The starting design was an 81-residue minibinder modelled against the iron-sulfur cluster assembly protein CyaY from Buchnera aphidicola. All structures and binding changes here were computed, not measured.

Target: MHDIMFHKKIKKTLSTIEEVLNNNNKNIDFDYLLLDNMLEITFSNNKKIILTSQIFLKQLWIATSNQGYHLLYKKRTWICIRSKKTIKKILKKEFFIQTNYLFKLNLLNNI

Starting design: RRRRRDRREEFLELLEELPERGFSDDIYFILLRAYIAVEETGDVDSLREFAAEVSDDDDVDDDDLKIAVRMLLRALRRRAR

Structure prediction before any mutation:
């Protein structure tokens, strides 16, 4: 994947996750900070999830204090190298752990 | 308006400078996770311990990790004043 294509995919992915957050904001208190290559989410229990890009590896990284995920873009979605789980499955789990609320993640079907 | 954004942006900027200073991408990711733990606990002085715990599964240069931790601790402690 060319660097330009990777950047576009990262920006689309992070903005889509931002839209997911905004769509679930009515019932859950959280903050986020979106930068060009990074999205930081802070939940009301002060727990954080950071998504950031690594352009040299063409990877999306998702970090919490307890877990780290390295994702490659394959078959029109981000897939964790180690676990083979999709970004949707990863975020569904991590958002539920922090909030005890099942986020609506349909927008992530078509990244 | 929250001032946590300014401290957070400065720390993340320093983290993103690590590749330019010759540190590996693995060190960057270890310190990102350790930073998250520091922010969650409020225990800035435990950054080294968090970094060590996170790095267990990674093959990183221990001396480089120690240097990067010292840089970030200096920045974090300066902001705490």
């Amino acid at each position: 994947m060319h660097d330009i294509m990777f950047h576009k995919k990262i920006k689309k992915t992070l903005s889509t996750i931002e839209e997911v957050l905004n769509n679930n904001n009515k019932n859950i208190d959280f903050d986020y900070l979106l930068l060009d290559n990074m999205l930081e989410i802070t939940f009301s229990n002060n727990k954080k999830i950071i998504l950031t890009s690594q352009i040299f590896l063409k990877q999306l990284w998702i970090a919490t204090s307890n877990q780290g995920y390295h994702l490659l873009y394959k078959k029109r979605t981000w897939i964790c190298i180690r676990s083979k789980k999709t970004i949707k499955k990863i975020l569904k789990k991590e958002f539920f752990i922090q909030t005890n609320y099942l986020f609506k993640l349909n927008l992530l079907n078509n990244i | 308006r929250r001032r946590r954004r300014d401290r957070r942006e400065e720390f993340l900027e320093l983290l993103e400078e690590l590749p330019e200073r010759g540190f590996s991408d693995d060190i960057y990711f270890i310190l990102l996770r350790a930073y998250i733990a520091v922010e969650e606990t409020g225990d800035v002085d435990s950054l080294r311990e968090f970094a060590a715990e996170v790095s267990d599964d990674d093959d990183v240069d221990d001396d480089d990790l120690k240097i990067a931790v010292r840089m970030l601790l200096r920045a974090l402690r300066r902001r705490a004043r």

Two binder helices lay against the target's strands. On helix 1, Arg5 and Leu12 touched target Leu33 and Met38, while Arg8 formed a salt bridge with target Glu40. On helix 2, Tyr28, Phe29, Leu32, Tyr35 and Ile36 covered a patch around target Ile50, Trp61 and Ala63, and Arg33 and the binder's own Glu40 made hydrogen bonds nearby. This design served as the current lead, and every edit below refers to the binder.

## Candidate 1

With p.Phe29Tyr and p.Glu39Asp, both in helix 2, the binder was predicted to bind more weakly. Phe29 had rested against target Trp61, Ala63, Gly68 and His70, and Glu39 against target Lys48. No reliable pose emerged, so a poorly accommodated hydroxyl or the shorter acid could only be suspected.

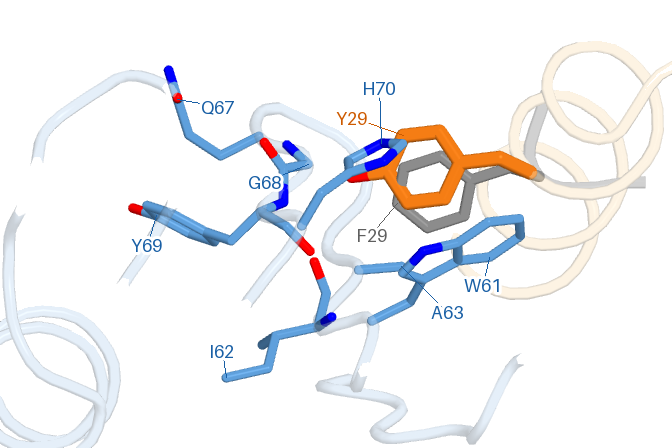
p.Phe29Tyr overlaid on the earlier pose, with the old side chain gray, the new one orange, and target residues including Trp61 and His70 blue. Here and below, any dashes link polar atoms that lie close in one sampled model; the discussion ignores those that don't recur across predictions.

## Candidate 2

Pairing p.Leu12Met with p.Phe29Tyr was expected to reduce affinity. Leu12 had provided a nonpolar contact with target Met38, and the new placement was uncertain. Tyr29 was common to both setbacks, hinting that its hydroxyl fitted badly, although it was never tested alone.

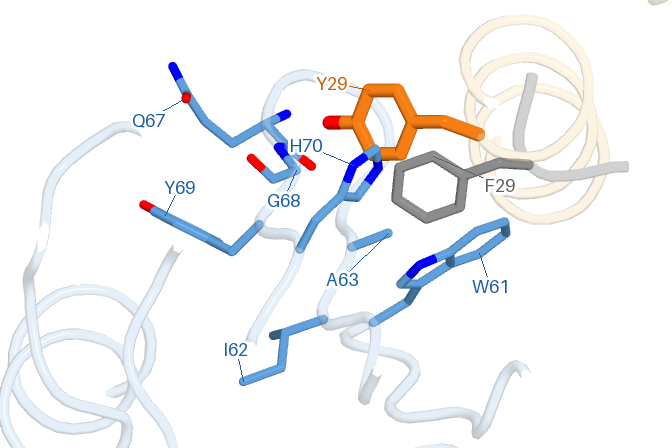
p.Phe29Tyr beside target Trp61, Ala63, Gly68 and His70.

## Candidate 3

The edits p.Arg8Asn, p.Glu16Trp, p.Glu39Ala and p.Glu40Val were predicted to weaken binding. They removed two kinds of charge pairing: Arg8 with target Glu40, and binder Glu40 with target Lys47. Valine also could not reproduce the glutamate's hydrogen bonds to target Ser65 and the Lys48 backbone. Without a trustworthy pose, the cause stayed unresolved.

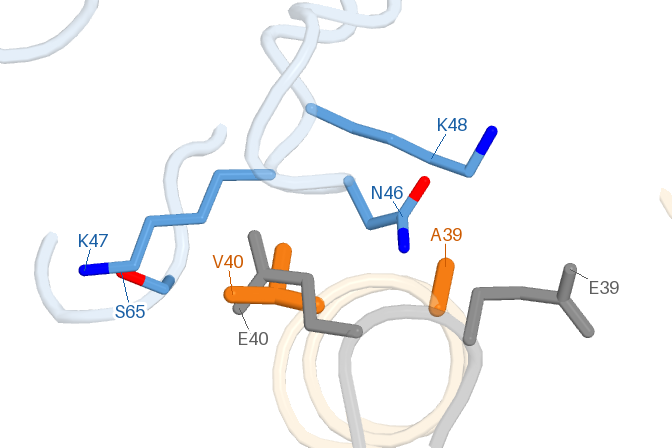
p.Glu40Val and p.Glu39Ala near target Asn46, Lys47, Lys48 and Ser65.

## Candidate 4

A binder carrying p.Phe29Met and p.Ala37Val was predicted to bind far more tightly, and became the current lead. Met29 retained contact with target Trp61, Gly68 and His70 but left Ala63. Val37 settled against target Ser65, which alanine had only grazed. A flexible methionine and a fuller valine may have fitted this surface better, despite lost hydrogen bonds to target Gln54 and Thr64.

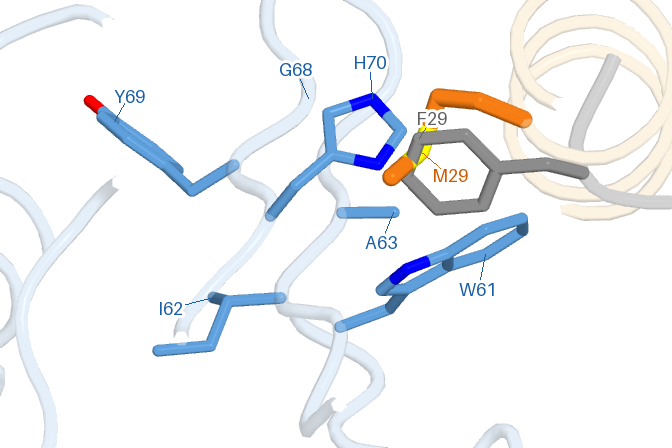
p.Phe29Met among target Trp61, Gly68, Tyr69 and His70.

## Candidate 5

Affinity was expected to drop sharply with p.Leu12Ala and p.Arg33Gln. Arg33 had hydrogen-bonded to the backbone of target Ser65, which the shorter glutamine might not reach, while alanine offered less nonpolar surface on helix 1. The model could not place this binder reliably.

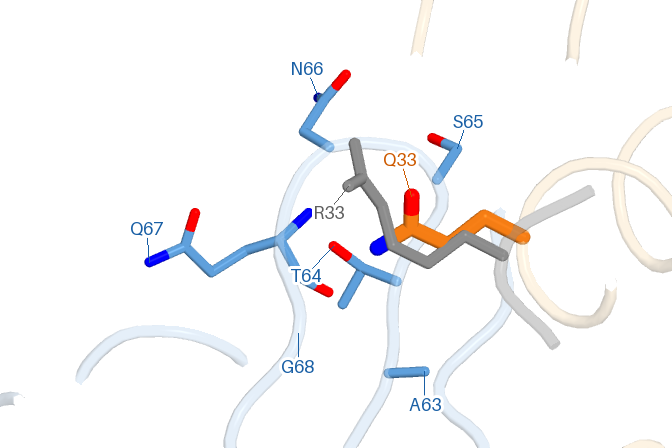
p.Arg33Gln overlaid on the earlier pose near target Thr64, Ser65 and Asn66.

## Candidate 6

Together, p.Arg8Leu and p.Leu31Ile were expected to enhance affinity, giving a new current lead. Leu8 gave up the salt bridge but lay against target Leu33, Leu35, Met38 and Glu40, a largely nonpolar patch suited to leucine. Binder Arg4 gained a salt bridge with target Asp31. Position 31 of the binder had no stable contact before or after, making Leu8 the likelier, though unproven, contributor.

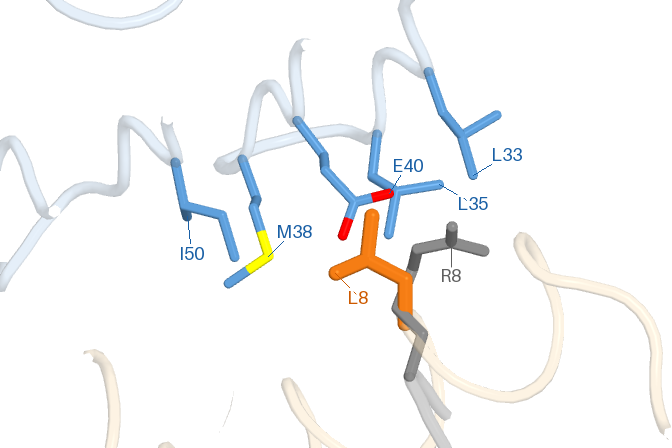
p.Arg8Leu against target Leu33, Leu35, Met38 and Glu40.

## Candidate 7

Combining p.Arg4Lys, p.Glu9Trp, p.Asp26Gln and p.Glu39Gln produced a binder predicted to bind much more weakly. Arg4 had bridged target Asp31 and Glu40 while touching Leu33; lysine, lacking arginine's broad charged group, kept only Asp31. Trp9 lost the contact Glu9 had made with target Leu35. A loosened helix 1 plausibly outweighed Gln39's new backbone hydrogen bond to target Asn46.

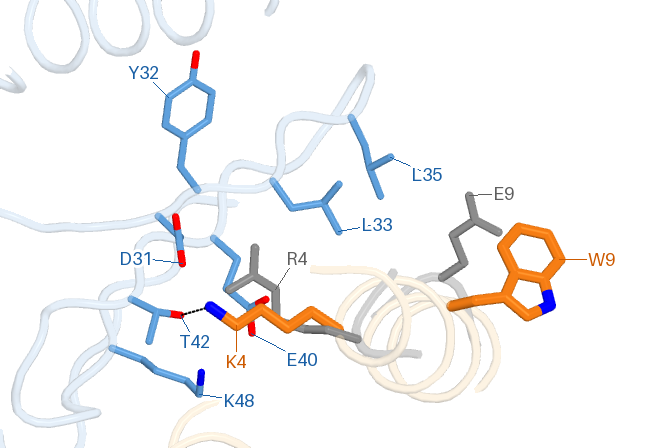
p.Arg4Lys and p.Glu9Trp near target Asp31, Leu33, Leu35 and Glu40.

## Candidate 8

A large loss of affinity was predicted for p.Leu8Phe, p.Glu9Val, p.Asp26Glu and p.Glu40Arg. No dependable pose was found. Arg40 would bring a positive charge toward target Lys47 and Lys48, where glutamate had been complementary, and Phe8 might also have crowded the patch that leucine had occupied.

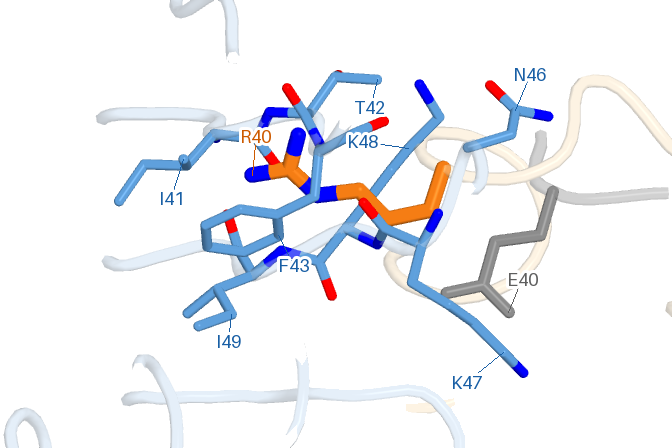
p.Glu40Arg overlaid on the earlier pose beside target Asn46, Lys47 and Lys48.

## Candidate 9

The binder with p.Glu39Leu and p.Arg81Gln was predicted to bind more weakly. Leu39 touched target Lys48 as glutamate had, and the terminal residue 81 remained without a steady partner. Binder Glu9 and Glu40 lost packing against target Leu35 and Lys48, respectively, but the contacts offered no clear explanation.

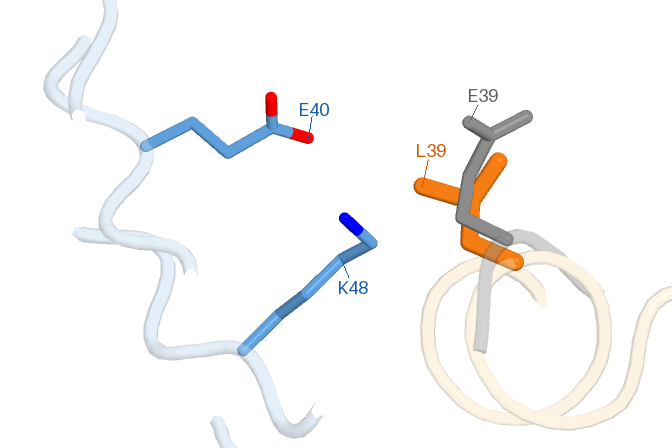
p.Glu39Leu beside target Glu40 and Lys48.

## Candidate 10

Introducing p.Leu12Trp and p.Ile36Glu was expected to reduce affinity greatly. Ile36 had sat centrally against target Ile50, Ala63, Thr64 and Ser65, where burying a charge would probably be costly. Tryptophan also added considerable bulk to helix 1. The pose was too uncertain to separate these effects.

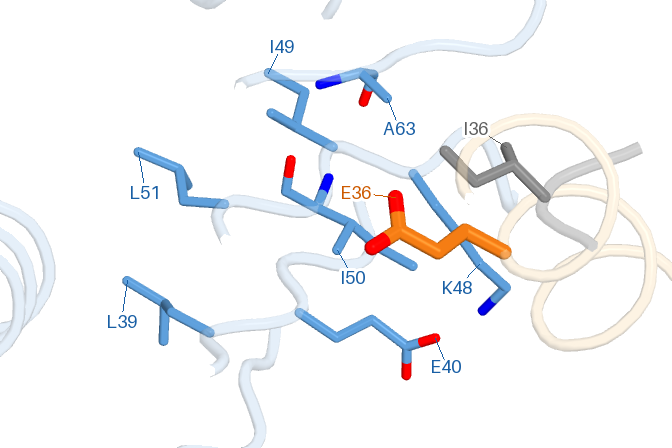
p.Ile36Glu overlaid on the earlier pose near target Lys48, Ile50 and Ala63.

## Candidate 11

Much weaker binding was predicted for p.Arg33Met with p.Tyr35Ala, and no convincing pose remained. Methionine could not donate arginine's hydrogen bond to the target Ser65 backbone, and alanine removed the ring that had covered target Ile50. Either loss could have unseated helix 2.

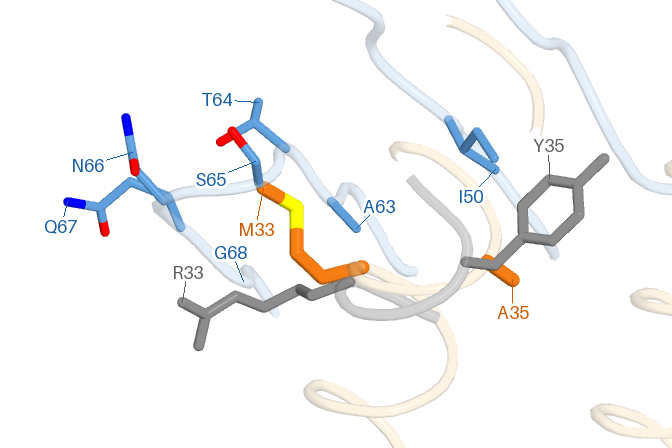
p.Arg33Met and p.Tyr35Ala overlaid on the earlier pose near target Ile50, Ser65 and Asn66.

## Candidate 12

Predicted affinity was essentially unchanged by p.Glu9Lys and p.Leu12Val, so neither was kept. Lys9 still touched target Leu35 despite the charge reversal. Val12 packed against target Met38, which leucine had only brushed in the current lead. These helix 1 positions appeared to allow some variation.

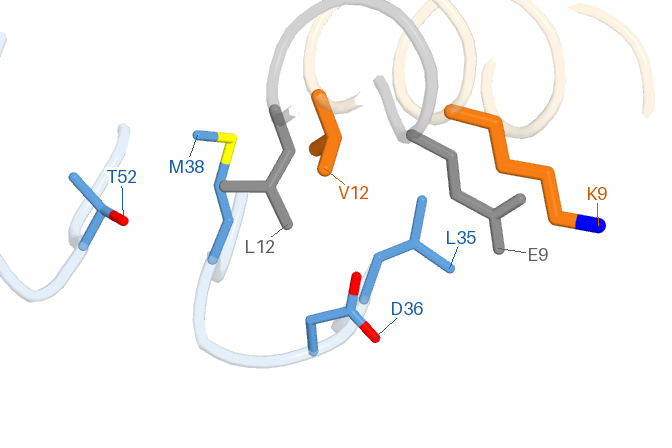
p.Leu12Val and p.Glu9Lys near target Leu35, Met38 and Thr52.

## Candidate 13

With p.Pro19His, p.Asp25Ala, p.Tyr28Gly and p.Glu39Leu, the binder was predicted to bind more tightly and took over as the current lead. His19 preserved contact with target Phe56, Ala25 stayed marginal, and Gly28 gave up most of the packing on target Trp61. Binder Met29 newly reached target Tyr69, perhaps because removing the ring let helix 2 resettle. Leu39 still touched target Lys48; having also appeared in candidate 9, it was no obvious source of the gain.

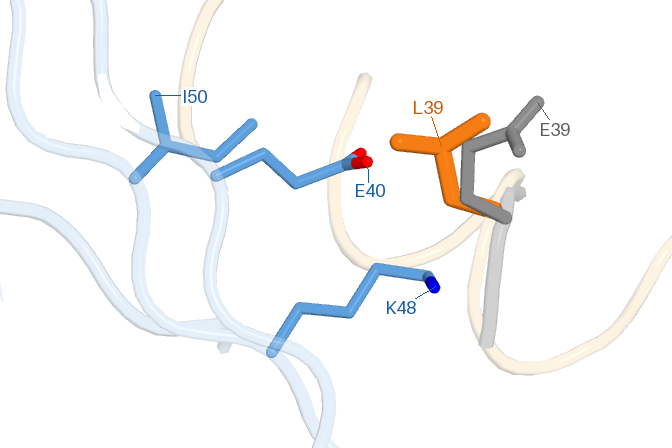
p.Glu39Leu near target Glu40, Lys48 and Ile50.

## Candidate 14

The pair p.Arg5Leu and p.Gly28Met was expected to reduce affinity substantially. Arg5 had lain against target Leu35, and Gly28 had just skimmed target Trp61. The pose became unreliable, and the old contacts did not explain why, since both replacements were nonpolar and tyrosine had once fitted at position 28.

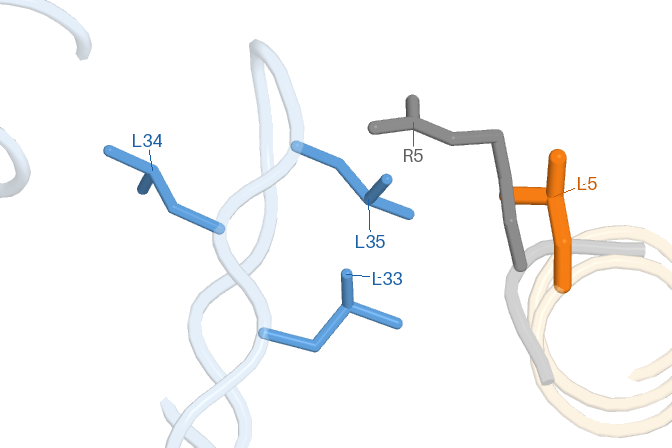
p.Arg5Leu overlaid on the earlier pose beside target Leu33, Leu34 and Leu35.

## Candidate 15

Adding p.Arg4Trp and p.Glu40Lys gave a binder predicted to bind far more weakly. Trp4 hydrogen-bonded to target Glu40 and touched Lys48, but arginine's salt bridges were gone. Lys40 lost the glutamate's network with target Asn46, Lys47, Lys48 and Ser65, merely grazing Asn45. Both charged anchors had thus been removed together.

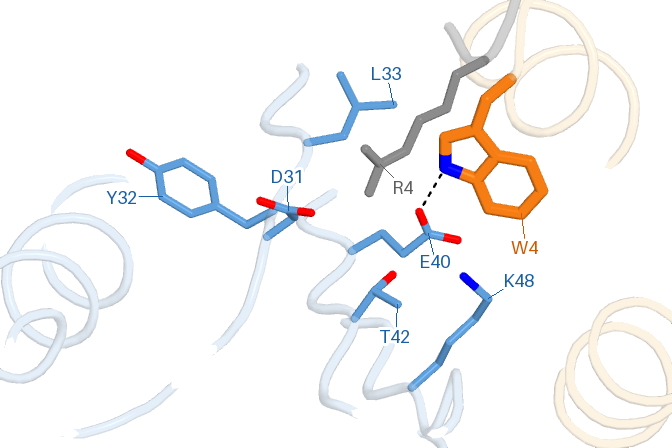
p.Arg4Trp near target Asp31, Leu33, Glu40 and Lys48.

## Candidate 16

Affinity was expected to fall steeply with p.Arg33Phe and p.Phe50Val. Phe33 spread across target Ser65 through Gly68 but lost arginine's hydrogen bonds to the Ser65 and Asn66 backbone, suggesting that this loop needed a donor more than coverage. The helix 3 edit ended a faint contact with target Ser65 and might also have disturbed the binder's fold.

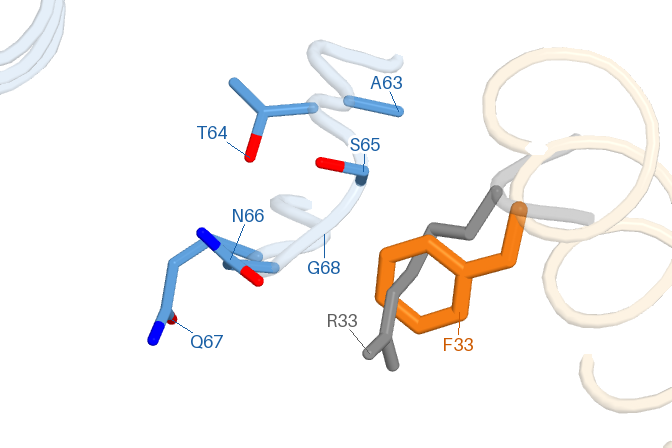
p.Arg33Phe against target Ser65, Asn66, Gln67 and Gly68.

## Candidate 17

The combination of p.Arg5Gln, p.Tyr35His, p.Leu39Ile and p.Glu40Lys was predicted to bind much more weakly, with no credible pose. Lys40 again put a positive charge near the target's lysines. His35 also offered target Ile50 a smaller, more polar ring, so the charge reversal was not the only suspect.

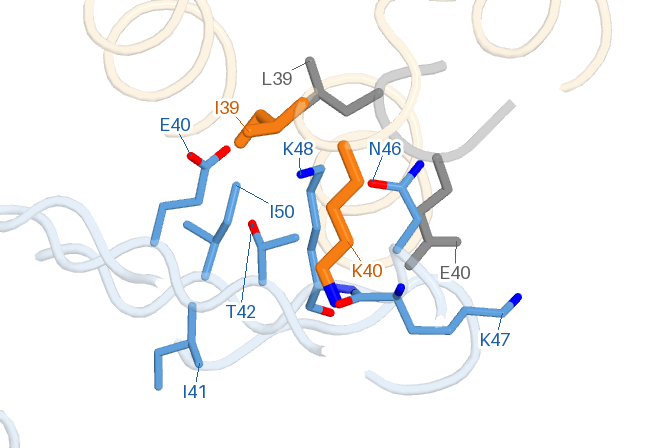
p.Glu40Lys and p.Leu39Ile overlaid on the earlier pose near target Asn46, Lys47 and Lys48.

## What the predictions favored

Candidate 13 was the best design overall, with a confidently modelled interface, and was predicted to bind far more tightly than the start. It carried p.Arg8Leu, p.Pro19His, p.Asp25Ala, p.Tyr28Gly, p.Phe29Met, p.Leu31Ile, p.Ala37Val and p.Glu39Leu.

Final design: RRRRRDRLEEFLELLEELHERGFSADIGMIILRAYIVVLETGDVDSLREFAAEVSDDDDVDDDDLKIAVRMLLRALRRRAR

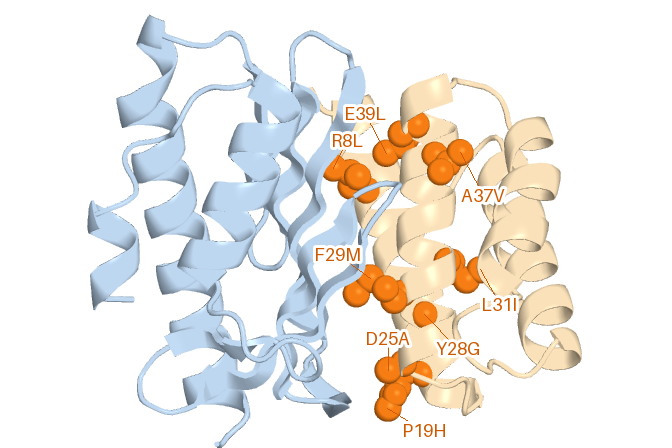
The final complex, with the target pale blue, the binder pale orange and the changed side chains as orange spheres.

Because edits always came in groups, each positional preference remained an inference. The predictions favored a nonpolar center: binder Leu8 on target Leu33 and Met38, flexible Met29 against target Trp61 and His70, and Leu32, Tyr35 and Ile36 over target Ile50, with Val37 beside target Ser65.

Around that center, they favored specific polar partners: binder Arg4 for target Asp31 and Glu40, Arg33 for the backbone of the target's Ser65 loop, and Glu40 for target Lys47 and its neighbors. Every candidate that replaced one of these three was predicted to bind more weakly. The changes to avoid were a positive charge at binder position 40, a charge at 36, tyrosine at 29, and trading the arginines' polar contacts at 4 or 33 for bulk.